Fitting a minibinder to an RNA 2',3'-cyclic phosphodiesterase

One arginine on the RNA 2',3'-cyclic phosphodiesterase from Bacillaceae meets both a loop and a helix of our 86-residue starting binder. Around it, the target offers strands bearing aromatic and polar side chains, bordered by loops rich in lysine and arginine. Every structure and binding outcome here comes from a model, and none has been measured.

Target sequence: MSSPHFFIAIPLPKDLKDLLAAWQAELKEFVPYKQWPHVDDFHVTLKFLGAVPNHRLQKLINELEIIENFAPFRTTVATIDTFGKPDKPRVLWAGVEKTESLFNLQNTVDTCAANVGLPKENRPYRPHITLAKKWDGPKTDQMGTIKQKFMDRTFELQVREIVVYQIFPSQKPKYKVVNSFQLVGGE

Starting binder: HNNPSFEDFLDFYLYLDEFDELSSSDVVKRLKKLAKIIAKSGLSEELEARFLQLLNKFEDEDDFEEAEEELEDILDEIYEELKKSQ

That arginine is R90. The binder faces the site with helix 1, the following loop (residues 19 to 23) and helix 4. Each step makes several replacements in the reference, the best design so far. Replaced residues always belong to the binder, and the partners they touch belong to the target.

Step 1 is F6->L/L10->M/E18->R/E21->L. F6 and L10 graze the target's N-terminal end. E18 lies against F48, I167 and Y175 and pairs with K174, while E21 rests on F83 and pairs with R126. With these installed, the binder is predicted to be far inferior. No reliable pose emerges. Losing two acids and adding an arginine probably suits this basic site poorly.

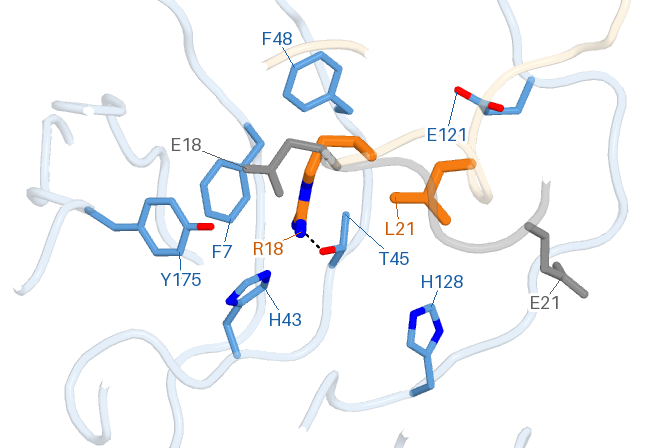
E18->R and E21->L near target F48, H128 and Y175, with old side chains gray, new ones orange and target residues blue. Each close-up shows one of several predicted models, with close polar atoms joined by dashes; the text follows the consensus of the predictions, so the two can differ.

Step 2 is N2->Q/Y15->Q/E21->Q. N2 hydrogen-bonds to the backbone of M1, Y15 leans on F48, and E21 has its salt bridge to R126. Compared with the reference, predicted binding is worse. The placement is uncertain, but glutamine offers neither the ring of Y15 nor the charge of E21, and either loss could matter.

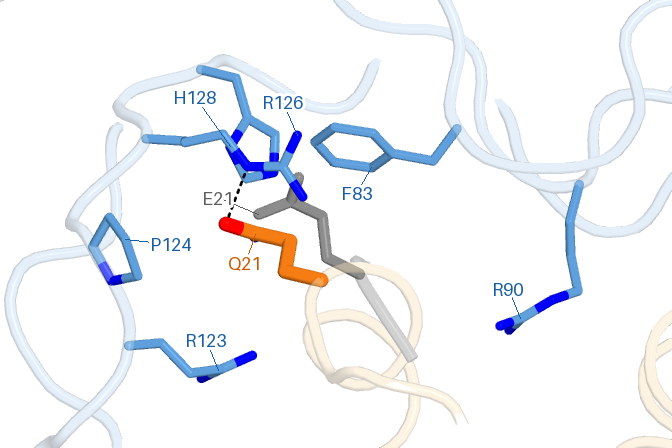
E21->Q with target F83, R123 and R126.

Step 3 is Y15->L/D26->Q/D73->E. Y15 contacts F48, D26 in helix 2 pairs with R123, and D73 in helix 4 pairs with K34. The modelled interaction is weakened, with no trustworthy pose. Leucine keeps position 15 hydrophobic but may fit F48 less well than a ring, and D26->Q gives up a charge.

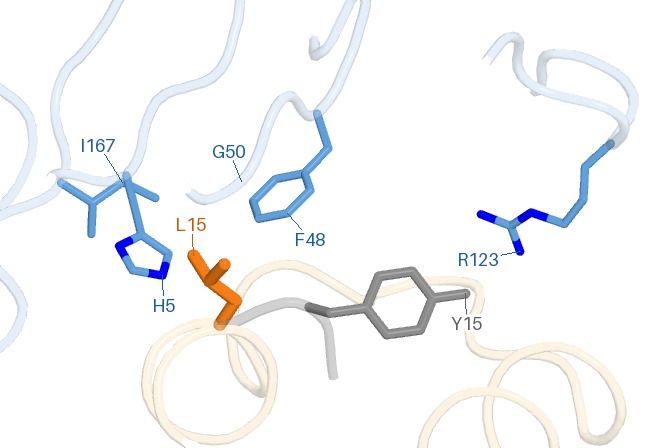
Y15->L with target H5, F48 and I167.

Step 4 is E18->D/L22->I/Y79->N. E18 reaches K174 and Y175, L22 lies against R90, and Y79 in helix 4 brushes S170. These replacements should make binding much weaker. The model cannot place the variant with confidence. Charge is unchanged, so shorter reach, altered branching or the lost ring may be responsible.

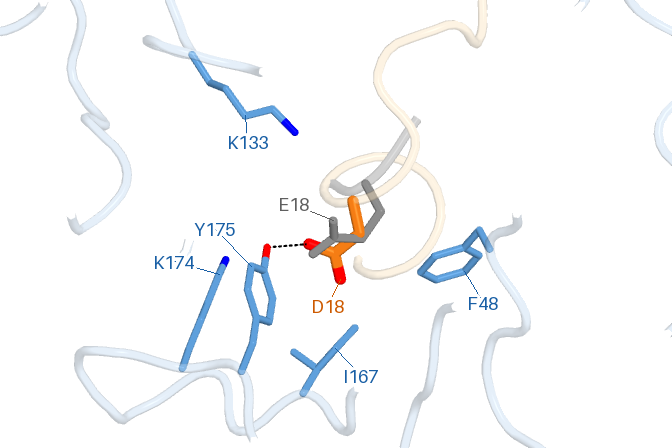
E18->D with target F48, K174 and Y175.

Step 5 is L14->Y/Y79->V. L14 sits against H5 and P169, and Y79 only skims S170. Against the reference, the variant loses on predicted affinity. There is no dependable pose, though tyrosine may be too bulky at 14, or valine too small at 79.

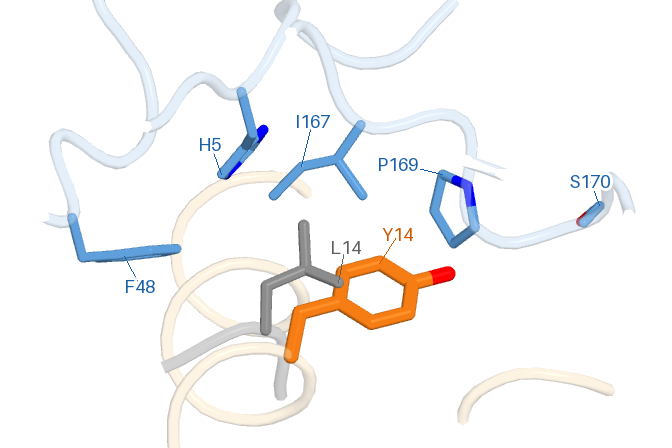
L14->Y, laid onto the earlier pose, with target H5, F48 and P169.

Step 6 is E69->L/E72->D, both in helix 4. E69 forms a salt bridge with K88, and E72 rests against K134. The model predicts a superior binder, which becomes the reference. L69 lies along K88 and R90, and D72 keeps the K134 contact while pairing with R90, as the binder's E68 stops doing so. Lysine and arginine have long hydrocarbon stems, so covering these with leucine while an acid meets the charged tip plausibly helps.

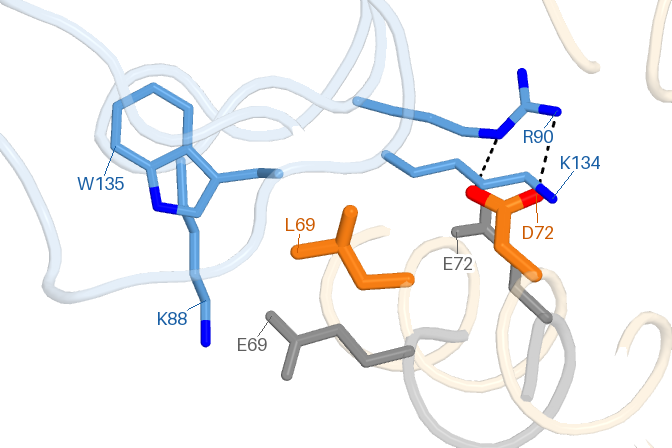
E69->L and E72->D with target K88, R90 and K134.

Step 7 is S23->D/Y79->F. S23 has only a glancing contact with R123, and Y79 now hydrogen-bonds to S170. Predicted binding is judged about equivalent, so the reference stands. D23 stays as peripheral as the serine, and F79 settles against P169, perhaps trading a hydrogen bond for packing of similar worth.

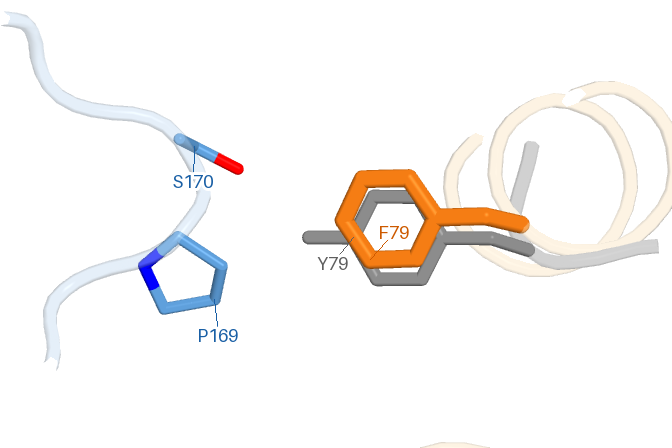
Y79->F with target P169 and S170.

Step 8 is D11->E/D20->N/E65->A/E72's successor D72->I. D11 lightly touches the region around H5 and A51. D20 nestles against F83 and V91, hydrogen-bonds to H128 and T130, and pairs with K133. E65 contacts K85, and D72 pairs with R90. The computed interaction is weakened. E11 gains a bond to the backbone of A51, A65 still touches K85, and N20 keeps the hydrogen bonds, but the salt bridges from 20 and 72 vanish. The overall loss of negative charge is a possible cause.

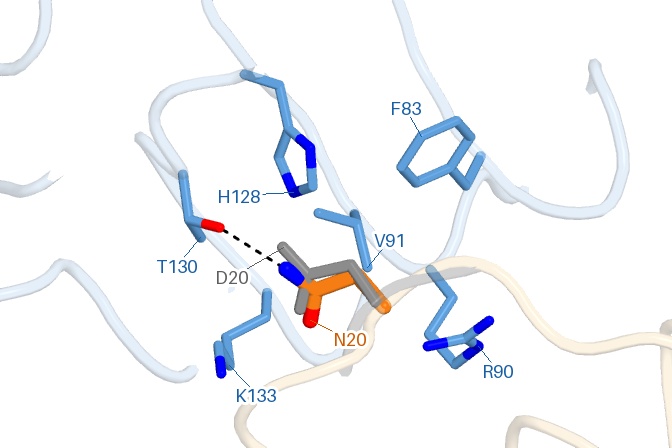
D20->N with target H128, T130 and K133.

Step 9 is L14->V/S23->D. L14 fits among H5, F48, I167 and P169, while S23 grazes R123. Adding this pair should make binding much weaker, and no convincing pose is found. Since D23 was tolerated in step 7, suspicion falls on the smaller valine, at least in this reference.

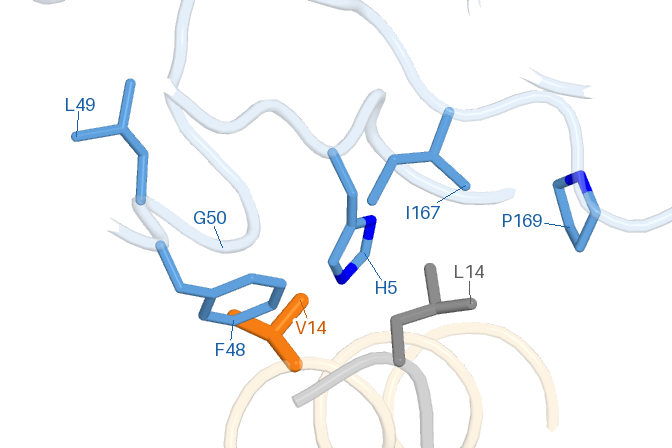
L14->V, laid onto the earlier pose, with target H5, F48, I167 and P169.

Step 10 is E18->N/F19->K/K29->D/Y79->F. E18 touches the target's F7 and F48 and bonds to Y175, having lost K174 in step 6. F19 lies on E121 and R123, K29 has no lasting partner, and Y79 bonds to S170. The variant wins on predicted affinity and is carried forward. N18 rests on F48, F79 meets P169, and D29 stays clear of the target. K19 pairs with E121, a rare acid in this site, which may outweigh its closeness to the positive R123.

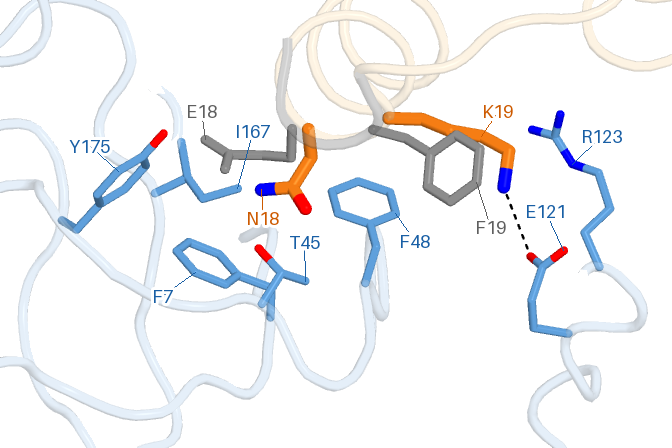
E18->N and F19->K with target F48, E121, R123 and Y175.

Step 11 is L14->V/D20->S/S23->D. L14 contacts H5, I167 and P169, D20 bonds to H128 and T130 and pairs with K133, and S23 skims R123. The result is predicted to be a superior binder and becomes the reference. V14 adds F48 to its partners, D23 remains marginal, and the binder's N18 gains a bond to Y175. S20 keeps both hydrogen bonds without the salt bridge, so charge seems dispensable there. The two replacements from step 9 thus fare differently alongside S20 and the changes of step 10, perhaps because the neighboring loop seats differently.

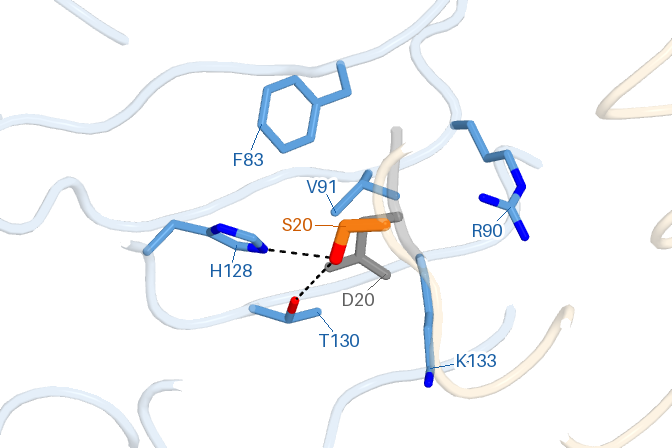
D20->S with target F83, V91, H128 and T130.

Step 12 is L10->E/Y15->A/E66->N/L69->F. L10 touches H5, Y15 touches F48, E66 pairs with K88, and L69 spans K88, R90 and W135. Set against the reference, modelled binding is far worse. E10 lets go of H5, N66 loses the salt bridge, and F69 no longer covers R90. A15 still reaches F48, though with little surface to offer. Several losses probably add up.

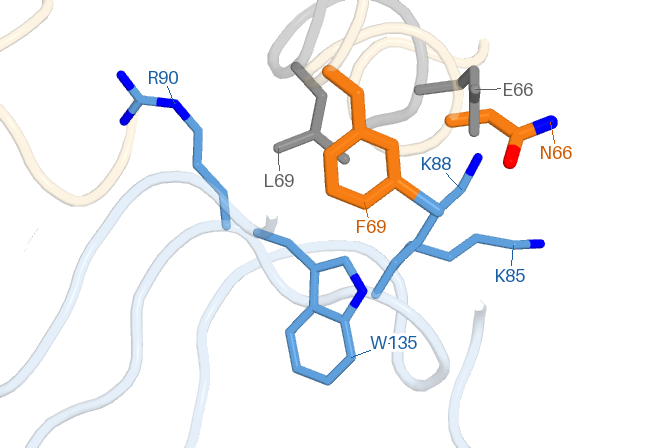
L69->F and E66->N with target K85, K88, R90 and W135.

Step 13 is E21->V/L22->Q/E65->Q. E21 pairs with both R123 and R126, L22 lies on R90, and E65 rests on G84 and K85. The predicted interaction is greatly weakened. The binder shifts, leaving V21 with only a backbone bond to R90, Q22 against F83, and Q65 against K85 and R90. The loop has probably lost its anchorage among the arginines.

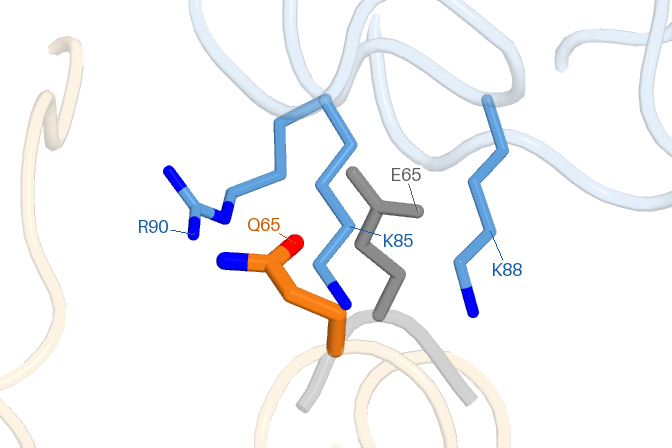
E65->Q with target K85, K88 and R90, the old binder laid onto the new pose.

Step 14 is F6->Y/Y13->F, both in helix 1. F6 has no persistent partner, and Y13 sits on P169. Moving a hydroxyl in this way should make binding weaker. Y6 finds no partner either, while F13 leaves P169 and just brushes K134. The binder's S20 also loses its backbone bond to R90, so small changes may be unsettling the loop.

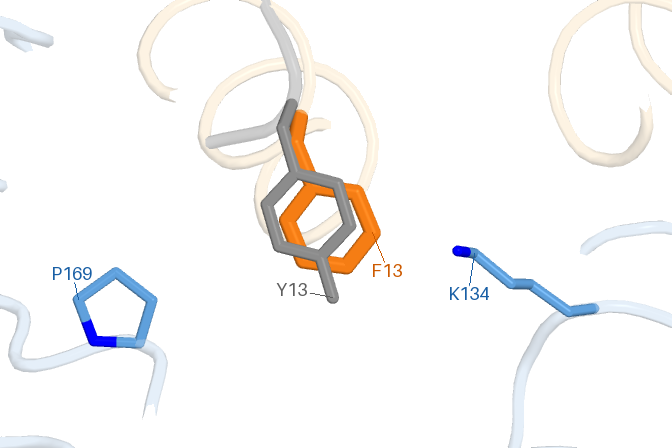
Y13->F with target K134 and P169.

Step 15 is E7->K/L16->V/V28->L/R30->Y. E7 bonds to the backbone of M1 and S2, L16 bonds to R90 through its own backbone, and V28 and R30 make no regular contact. The variant comes out ahead on predicted affinity and becomes the reference. K7 merely touches S2, V16 keeps the backbone bond, and L28 and Y30 stay off the interface. Elsewhere, the binder's D17 gains a salt bridge to K134 and its N18 reaches I167. The replaced residues' own contacts do not explain the gain.

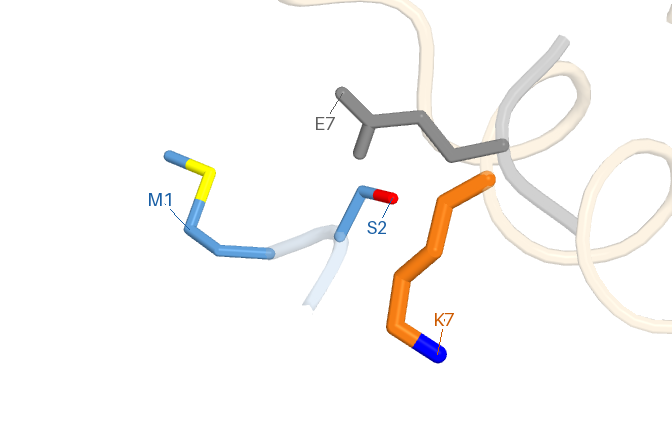
E7->K with target M1 and S2.

Step 16 is V14->F/S20->T/E68->I. V14 sits among H5, F48, I167 and P169, S20 bonds to H128, T130 and, by its backbone, R90, and E68 lies on R90. With these in place, the binder is expected to be far inferior. I68 still touches R90, but F14 loses F48 and T20 keeps only the H128 hydrogen bond. Extra bulk at 14 and 20 may keep the binder from seating closely.

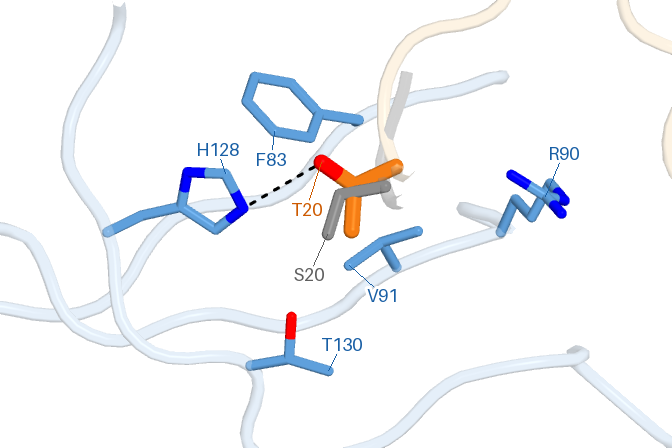
S20->T with target R90, H128 and T130.

Step 17 is D11->N/Y15->N/L22->K/D73->A. D11 bonds to H5, Y15 rests on F48, L22 lies on R90, and D73 pairs with K34. Computed binding is judged far worse than the reference's, and no pose is reliable. Two acids and a ring are gone, and a lysine beside R90 would likely be repelled.

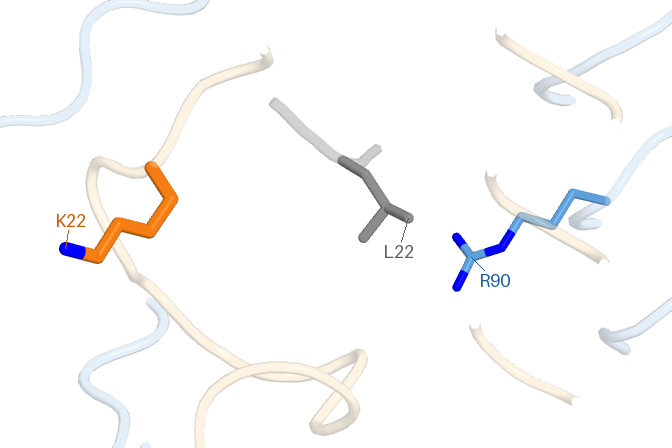
L22->K, laid onto the earlier pose, with target R90.

Step 18 is E21->R/D23->N/E68->D/F79->L. E21 pairs with R123 and R126, D23 grazes R123, E68 touches R90, and F79 rests on P169. The modelled interaction is much weakened. N23 and D68 keep similar contacts, but L79 loses P169. R21 bonds to the backbone of P124 yet brings positive charge close to both arginines, the likeliest source of the loss.

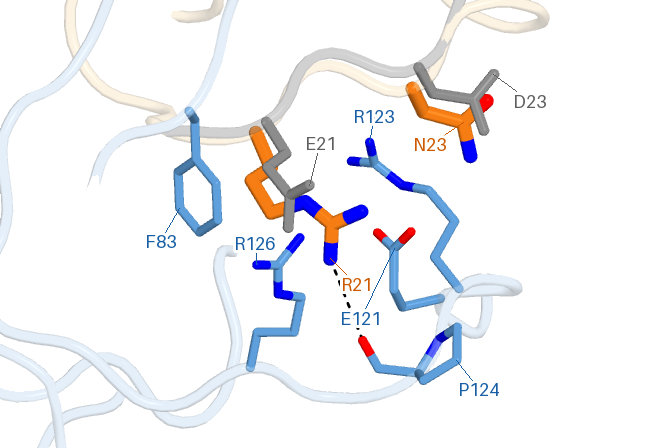
E21->R and D23->N with target F83, R123, P124 and R126.

The best design overall comes from step 15 and also carries the replacements of steps 6, 10 and 11. It is predicted to bind far better than the start, with a confidently modelled interface.

Final binder: HNNPSFKDFLDFYVYVDNKSELDSSDVLDYLKKLAKIIAKSGLSEELEARFLQLLNKFEDEDDFEEAELELDDILDEIFEELKKSQ

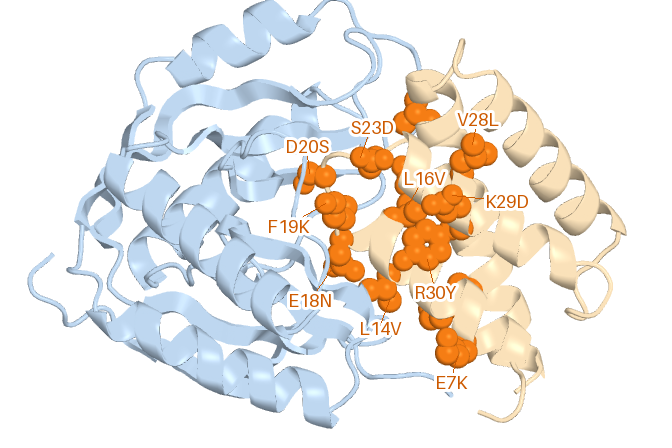
The final complex, target pale blue and binder pale orange, with side chains that differ from the start as orange spheres.

Because replacements always came in groups, the lessons for single positions are inferences. In the binder's loop, the predictions favor a small hydrogen-bonding residue at 20, serine in the best design, facing the target's H128 and T130. They favor glutamate at 21 for R123 and R126, leucine at 22 against R90, and lysine at 19 for E121. Every variant that replaces E21, L22 or Y15 fares worse.

In helix 1, they favor an aliphatic residue at 14 on the target's H5, F48, I167 and P169 patch, with valine succeeding only in some backgrounds. Tyrosine suits 15 against F48 and 13 against P169, and asparagine suits 18 beside Y175. In helix 4, they favor leucine at 69 along K88 and R90, aspartate at 72 for R90, acids at 66, 73 and 76 for the surrounding lysines, and a ring at 79 near P169.

The predictions argue against aromatic bulk at binder position 14, threonine at 20, positive charge at 18, 21 or 22, and removing several of the acids that face the target's basic rim.